Q: The target is a DUF5675 domain-containing protein from Bacteroidota: MKLELIRTYFPNGTNGTIFLNGKILCYSIELPWHNNLSRISCIPEGTYELRKRYSPKYKWHLLLNNVPNRQLILIHVANDAKKELKGCIAPVSLLTAEGKGLESRIALKKINAIVFPELDQNKSRTPPSTSGTITSFLTIKS

The starting binder is this nanobody: EVQLVESGGGVVQPGGSLRLSCVASRILANILALAWYRQTPGNQRDWLATIIIDGGTGYADSVKGRFTVSRDNAKNTVYLQMNSLRPEDTALYYCRDLLAPYWGQGTLVTVSS

Predicted starting complex, target first:
């Protein structure tokens, strides 16, 4: 599968559209770009491997792997990027302003419903191999 | 670039109706998320409604049930149908592509007897 986040940068937030195989899946909000500064900026553009992760706060969720100079960049619920995000990506069902949207939980469910089964296939594969490993990526660009 | 031009404002009595138009300079089908806002003097712009490419909509509580947003891709136009207008709906109304850095001039709506 091919997940893409196409961004538009604003002073008060970063809005985006998340595409699955070229079709709109949902929208996104992130912090403004501030040179990848921790807890202040959205993350750099690039292609990141998605991993399934568990925590008490978010339960099962998606982690972006190997983000330059950042840790624990997740895809999790938020409707207001400046108030609720420290660099993570929040899917939303619709946008309302720069870095703001609505129905983030519904949008997150859509993404997880697609990505979790693909990642779970790696655990059920009988003969593991490099060519047989299913990996999900998110490409972020503008 | 895509420019959006608001029109359809005017003076209307309480309880009346107006339909605002937001005309895109290019193909509206390339605008994935469009929203209506309004602004009174001395205040920030308030979000009213969003319409997305697949026809999905969302509304602020203050206008839900009275305002309807719709789009006509053939005419490159998004509409805001405003019914049961009240004096507190008096404001400058804007449309905006939420994925582009642009604000228009707006269109003035005055609700007064």
């Amino acid at each position: 599968m091919k997940l893409e986040l196409i961004r538009t940068y604003f002073p008060n937030g970063t809005n985006g559209t998340i595409f699955l195989n070229g079709k709109i899946l949902c929208y996104s909000i992130e912090l403004p770009w501030h040179n990848n500064l921790s807890r202040i900026s959205c993350i750099p553009e690039g292609t990141y491997e998605l991993r399934k992760r568990y925590s008490p706060k978010y339960k099962w969720h998606l982690l972006l792997n190997n983000v330059p100079n950042r840790q624990l960049i997740l895809i999790h619920v938020a409707n207001d990027a400046k108030k609720e995000l420290k660099g993570c990506i929040a899917p939303v069902s619709l946008l309302t302003a720069e870095g703001k949207g609505l129905e983030s939980r519904i949008a997150l469910k859509k993404i997880n419903a697609i990505v979790f089964p693909e990642l779970d296939q790696n655990k059920s594969r009988t003969p593991p191999s490099t060519s047989g490993t299913i990996t999900s990526f998110l490409t972020i660009k503008s | 670039e895509v420019q959006l031009v608001e029109s359809g404002g005017g003076v209307v009595q309480p309880g009346g109706s107006l339909r605002l138009s937001c005309v895109a300079s290019r193909i509206l089908a390339n605008i994935l998320a469009l929203a209506w806002y309004r602004q009174t003097p001395g205040n920030q712009r308030d979000w009213l409604a969003t319409i997305i490419i697949d026809g999905g909509t969302g509304y602020a509580d203050s206008v839900k049930g009275r305002f309807t947003v719709s789009r006509d891709n053939a005419k490159n136009t998004v509409y805001l149908q405003m019914n049961s207008l009240r004096p507190e709906d008096t404001a400058l109304y804007y449309c905006r592509d939420l994925l582009a850095p642009y604000w228009g001039q707006g269109t003035l709506v005055t609700v007064s007897s």

A: Every structure and outcome here is computed, and none is measured.

Q: The first variant, numbered sequentially along the chain, is p.Ile52Trp + p.Arg96Thr. Binder Ile52 in CDR2 rests against target Tyr27, and binder Arg96 in CDR3 forms a salt bridge with target Glu98. Would this help or hurt the interaction?

A: It is predicted to hurt badly. No reliable binding arrangement emerges. Tryptophan may be too bulky, and threonine cannot keep the charge pair, but their effects cannot be separated. The starting sequence remains the working design.

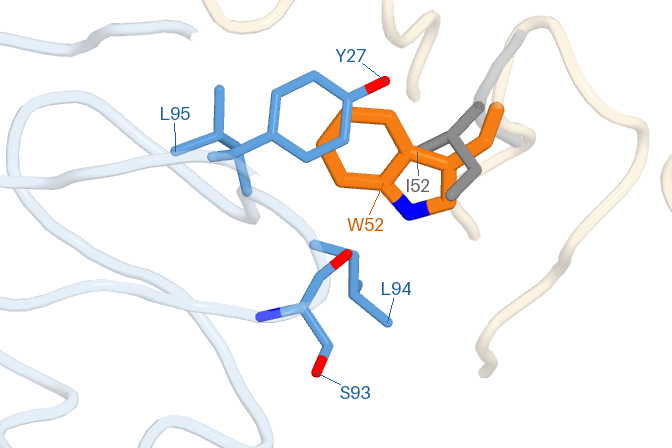
Binder p.Ile52Trp is overlaid on the earlier pose near target Tyr27, Leu94 and Leu95, with the old side chain gray, the new one orange and target residues blue. In every panel, a dashed line is a polar contact in that particular model; the description keeps to bonds found in a majority of the models.

Q: Binder Ile53 touches target Ile24. Binder Leu98 lies against target Leu95 and Thr96, and its backbone hydrogen-bonds to target Asn15. Would binding be better or worse after p.Ile53His + p.Leu98Arg?

A: Much worse, according to the prediction, so neither is kept. The binder finds no convincing placement. Replacing two hydrophobic contact residues with polar ones plausibly spoils the fit.

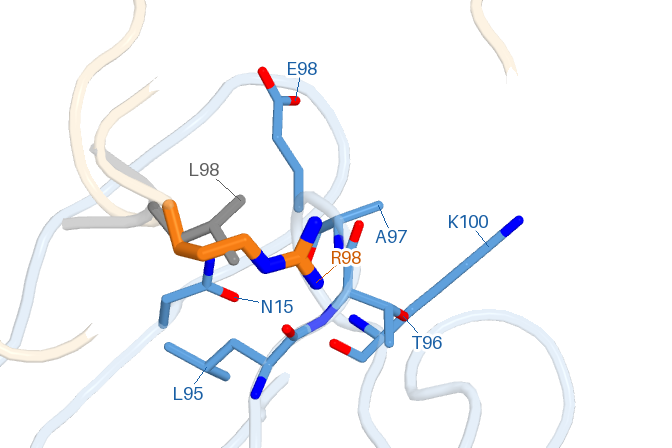
Binder p.Leu98Arg is overlaid on the earlier pose near target Asn15, Leu95 and Thr96.

Q: Binder Ala33 in CDR1 and Ile52 both touch target Tyr27. Which way does p.Ala33Ile + p.Ile52Leu shift predicted affinity?

A: Upward, and this becomes the working design. Both new residues keep target Tyr27 and reach Leu94. Binder Ile33 also meets target Leu95, which binder Leu99 lets go. Broader hydrophobic coverage may explain the gain, though neither substitution can be credited alone.

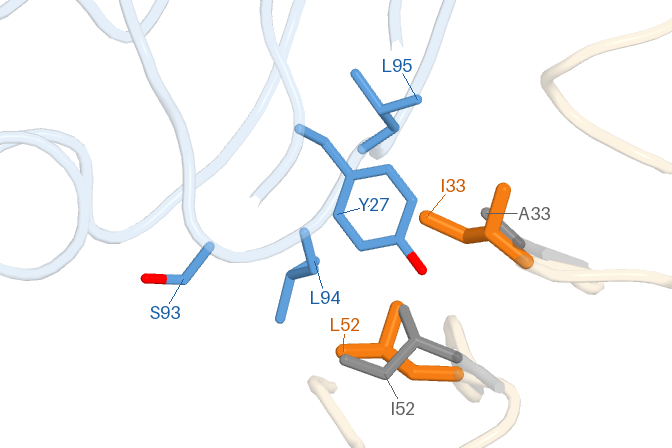
Binder p.Ala33Ile + p.Ile52Leu is shown with target Tyr27, Leu94 and Leu95.

Q: Binder Arg96 still pairs with target Glu98. Does the p.Arg96Phe variant bind less well than the working design?

A: Yes, far less well in the prediction, so arginine stays. Binder Phe96 and Pro101 meet target Phe10, but the salt bridge disappears. Among other shifts, binder Ile33 loses target Leu94 and Leu95. The aromatic contact apparently cannot repay those losses.

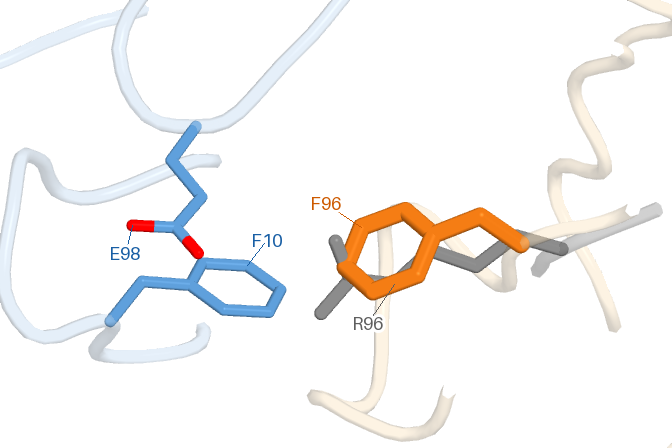
Binder p.Arg96Phe is shown with target Phe10 and Glu98.

Q: Binder Leu32 in CDR1 touches target Ile24, and its backbone hydrogen-bonds to target Tyr27. Could p.Leu32Phe weaken the interaction?

A: Unlikely; it is expected to strengthen it, and it joins the working design. Yet binder Phe32 has no lasting contact with the target. Binder Trp47 gains target Leu94, binder Leu99 trades target Gly16 for Leu95, and binder Ile33 loses both of those target leucines. These contacts do not readily explain the improvement.

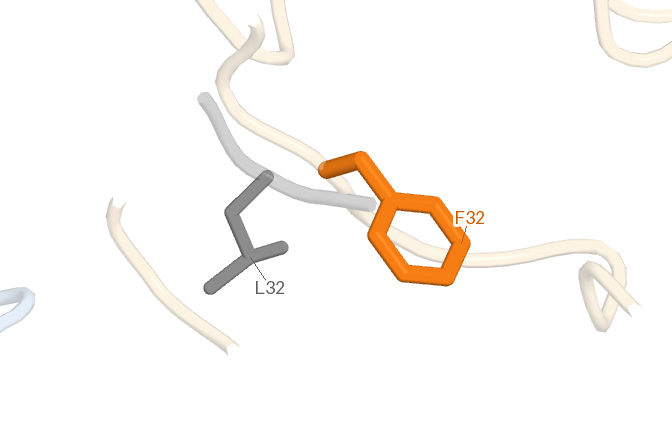
Binder p.Leu32Phe is shown with the old binder overlaid on the new pose and no target residue near enough to draw.

Q: With Phe32 in place, binder Arg96 both leans on target Glu98 and pairs with its charge. Is p.Arg96Phe a favourable change in this setting?

A: No, it is predicted to be unfavourable, though less severely than before, and is set aside. Binder Phe96 and Pro101 again reach target Phe10, while binder Leu99 loses target Leu95. Here too, the salt bridge seems worth more than the ring contact.

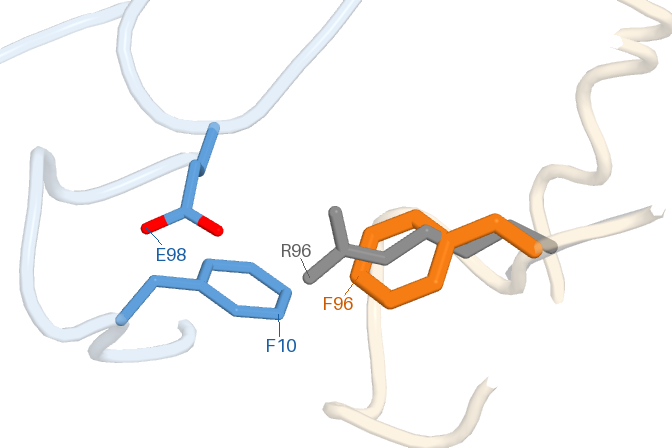
Binder p.Arg96Phe appears beside target Phe10 and Glu98.

Q: Binder Thr50 in CDR2 touches target Leu94 and hydrogen-bonds to the backbone of target Leu95. Binder Leu52 contacts target Tyr27 and Leu94. Would p.Thr50Ser + p.Leu52Tyr help or hurt?

A: The prediction is that it hurts greatly, so the working design stands. There is no trustworthy complex to inspect. Serine keeps a hydroxyl but loses a methyl group useful for packing, and tyrosine may crowd the site; either could be responsible.

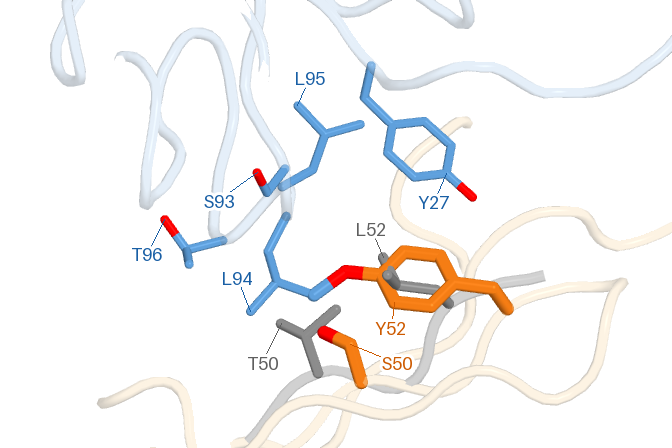
Binder p.Thr50Ser + p.Leu52Tyr is shown with target Tyr27, Leu94 and Leu95.

Q: Binder Ile33 touches target Tyr27, binder Leu52 touches target Tyr27 and Leu94, and binder Arg96 pairs with target Glu98. Would binding be better or worse after p.Ile33Ala + p.Leu52Gln + p.Arg96Phe?

A: Better, as modelled, and all three enter the working design. Binder Gln52 keeps leucine's contacts and adds hydrogen bonds to the backbone of target Ser93 and Leu95. Binder Asp54 now lies against target Ile24 and Tyr27, hydrogen-bonding to the latter. Binder Ala33 only grazes target Leu95, and binder Phe96 meets target Phe10.

Glutamine's amide can both donate and accept hydrogen bonds, which may suit the exposed backbone of this target strand. Its contribution is not isolated, however.

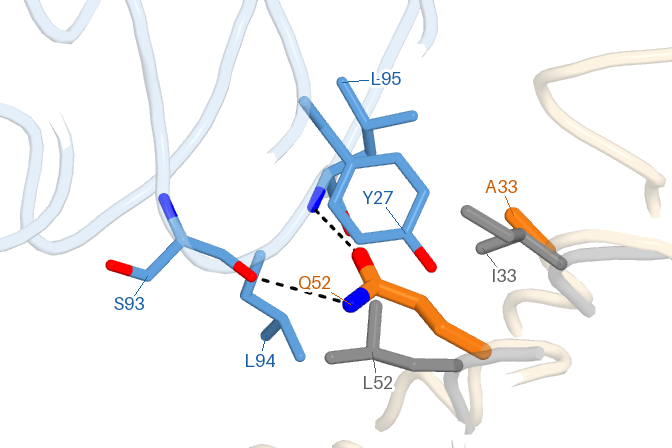
Binder p.Ile33Ala + p.Leu52Gln is shown with target Tyr27, Ser93, Leu94 and Leu95.

Q: Binder Phe96 now sits against target Phe10. In which direction does p.Phe96Val move affinity?

A: Neither; predicted affinity is about the same, and the working design keeps phenylalanine. Valine makes no persistent target contact, which suggests that the ring contact contributes little.

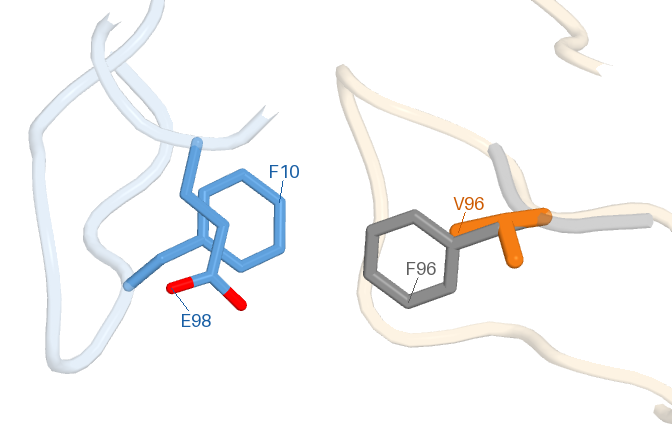
Binder p.Phe96Val is shown with target Phe10 and Glu98.

Q: Binder Gln52 bonds to the target backbone and touches target Tyr27 and Leu94. Binder Phe96 contacts target Phe10, and binder Ala100 brushes target Thr8 and Phe10. Does p.Gln52Glu + p.Phe96Arg + p.Ala100Ser bind less well than the working design?

A: Yes, computed binding is far weaker, and the variant is dropped. Binder Arg96 regains its salt bridge and Ser100 changes little, but binder Glu52 keeps only target Tyr27, and binder Asp54 loses its contacts. Charged glutamate cannot donate hydrogen bonds as glutamine does, which may be part of the cause.

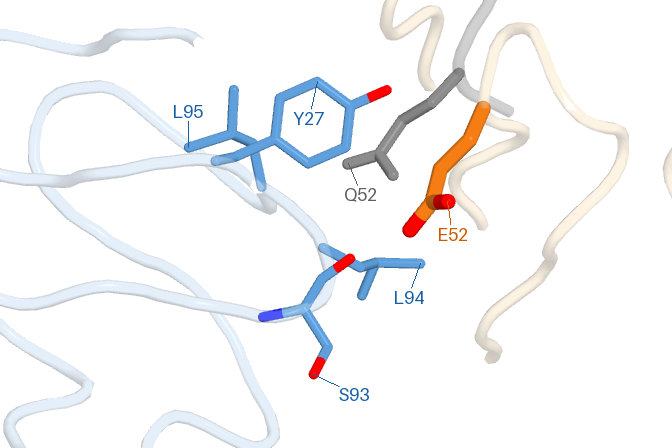
Binder p.Gln52Glu is shown with target Tyr27, Ser93, Leu94 and Leu95.

Q: Binder Leu99 in CDR3 nestles among target Asn15, Gly16, Tyr27 and Leu95, with a backbone hydrogen bond to target Thr8. Is p.Leu99Ser favourable for binding?

A: No, it is modelled as unfavourable, so leucine stays. Serine retains the backbone bond but loses the packing. Binder Phe32 and Pro101 pick up contacts, yet a small polar side chain apparently leaves this site poorly filled.

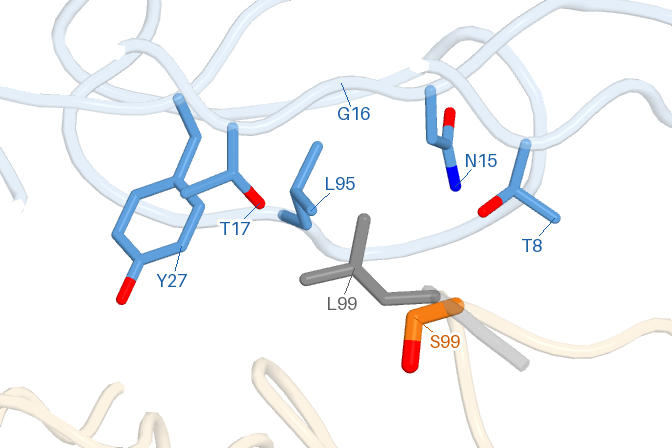
Binder p.Leu99Ser is shown with target Thr8, Asn15, Gly16, Tyr27 and Leu95.

Q: Binder Thr50 touches target Leu94 and bonds to the backbone of target Leu95, while binder Phe96 meets target Phe10. Could p.Thr50Ile + p.Phe96Leu weaken the interaction?

A: Yes, a large weakening is predicted, and neither is carried forward. No dependable arrangement appears. Since binder position 96 tolerates valine, suspicion falls on position 50, where isoleucine adds bulk and removes the hydroxyl. That remains an inference.

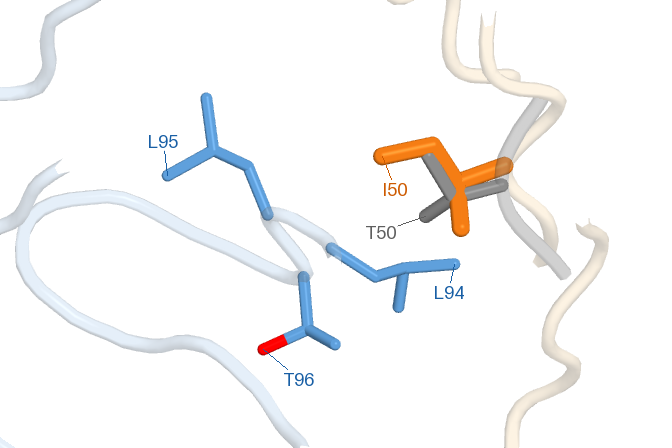
Binder p.Thr50Ile is shown with target Leu94, Leu95 and Thr96.

Q: Binder Leu99 still sits among target Asn15, Gly16, Tyr27 and Leu95. Would p.Leu99Ile help or hurt?

A: Neither, really, in the prediction, so the working design is unchanged. Isoleucine keeps the backbone bond to target Thr8 and all that packing except Tyr27, while binder Pro101 gains target Thr8 and Phe10. A hydrophobic side chain of similar size seems sufficient.

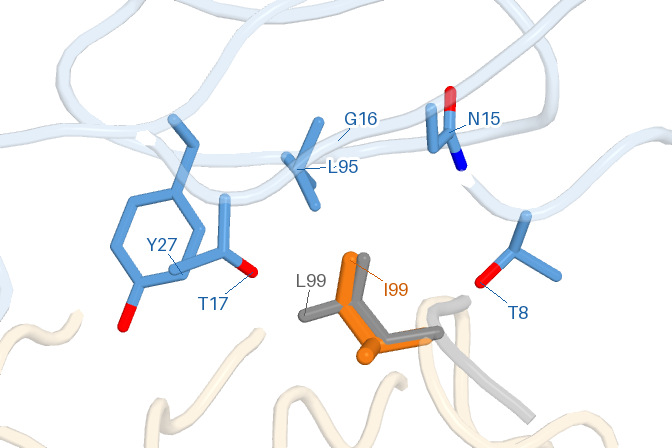
Binder p.Leu99Ile is shown with target Thr8, Asn15, Gly16, Tyr27 and Leu95.

Q: Binder Gln52 bonds to the backbone of target Ser93 and Leu95, and binder Gly56 in CDR2 just skims target Leu94. Would binding be better or worse after p.Gln52Leu + p.Gly56Arg?

A: It is expected to be much worse, and both are discarded. Binder Leu52 touches target Tyr27 and Leu94 without those hydrogen bonds, and binder Asp54 disengages. Binder Arg56 forms a salt bridge with target Glu103. Losing the polar network plausibly outweighs that gain, although replacing a flexible glycine could carry its own cost.

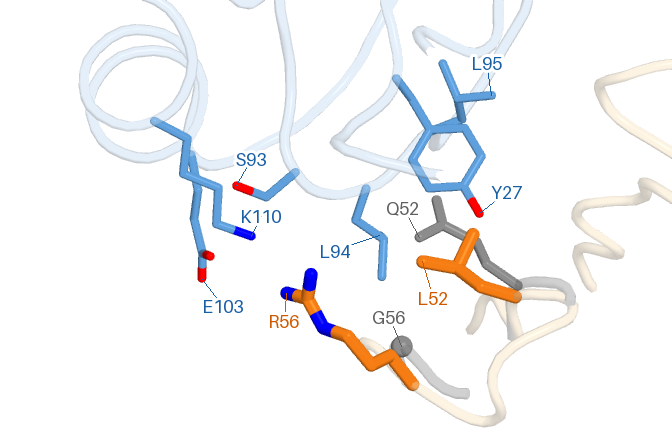
Binder p.Gln52Leu + p.Gly56Arg is shown with target Tyr27, Ser93, Leu94, Leu95 and Glu103.

Q: Binder Gln52 holds the target backbone, binder Asp54 contacts target Ile24 and Tyr27, and binder Leu98 lies along target Leu95, Thr96 and Ala97. Which way does p.Gln52Pro + p.Asp54Arg + p.Leu98Trp shift affinity?

A: Predicted affinity drops steeply, so the working design stands. The binder's placement is uncertain. Proline removes the side-chain amide, arginine reverses a charge and tryptophan adds bulk, and any of these could disrupt the fit.

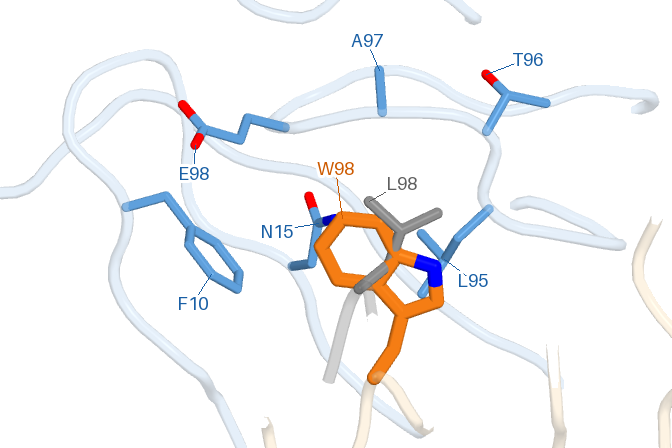
Binder p.Leu98Trp is shown with target Asn15, Leu95, Thr96 and Ala97.

Q: Binder Leu98 and Leu99 both press on target Leu95 and nearby residues, with backbone bonds to target Asn15 and Thr8 respectively. Does p.Leu98Ser + p.Leu99Phe bind less well than the working design?

A: Yes, far less well by prediction, and it is not kept. No well-defined complex results. Serine may underfill one site while phenylalanine overfills the other.

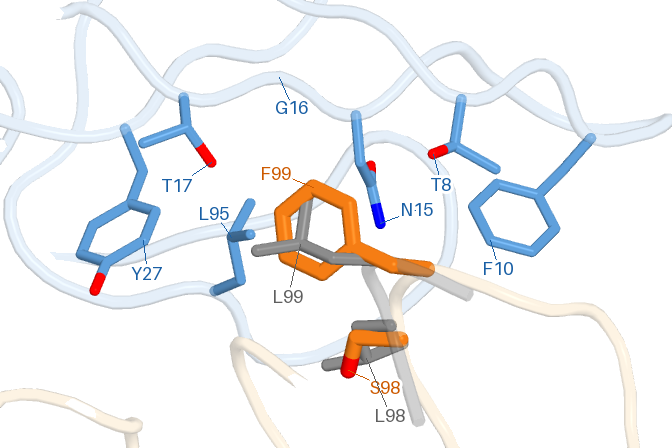
Binder p.Leu98Ser + p.Leu99Phe is shown with target Thr8, Asn15, Tyr27 and Leu95.

Q: Which design is best overall?

A: The one carrying p.Leu32Phe + p.Ile52Gln + p.Arg96Phe, which is predicted to bind far better than the start: EVQLVESGGGVVQPGGSLRLSCVASRILANIFALAWYRQTPGNQRDWLATIQIDGGTGYADSVKGRFTVSRDNAKNTVYLQMNSLRPEDTALYYCFDLLAPYWGQGTLVTVSS

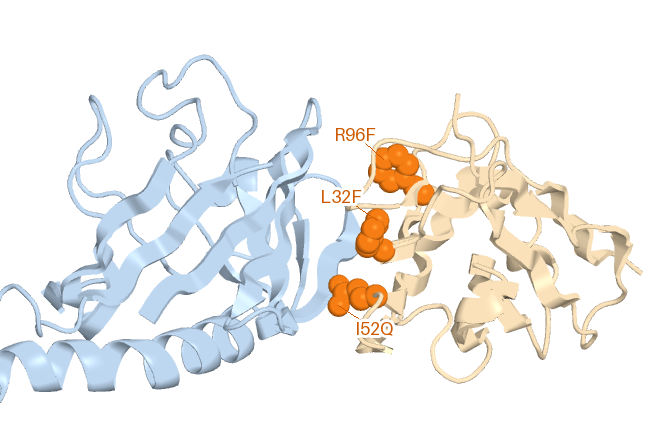
The whole final complex shows the target in pale blue and the binder in pale orange, with side chains that differ from the start as orange spheres.

Q: What does this target want from a binder?

A: The predictions favour hydrogen bonds to the target backbone from Ser93 to Thr96, surrounded by close packing. Binder Tyr37, Thr50 and Gln52 supply those bonds through hydroxyls and an amide. Binder framework residue Trp47 covers target Leu94, Thr96 and Leu102, and binder Asp54 engages target Ile24 and Tyr27. Binder Tyr37 and Trp47 are never varied, so their roles rest on contacts alone.

In CDR3, the predictions favour leucine at 98 and leucine or isoleucine at 99. Binder position 96 prefers arginine to phenylalanine in the Leu52 designs, but accepts phenylalanine or valine in the final setting. Phenylalanine is favoured at binder position 32, for no evident reason.

They argue against serine at binder position 99, and against combinations that remove the Gln52 amide, put an aromatic ring at 52, or replace Thr50 or Leu98. A new salt bridge does not rescue the variants that lose the glutamine's hydrogen bonds.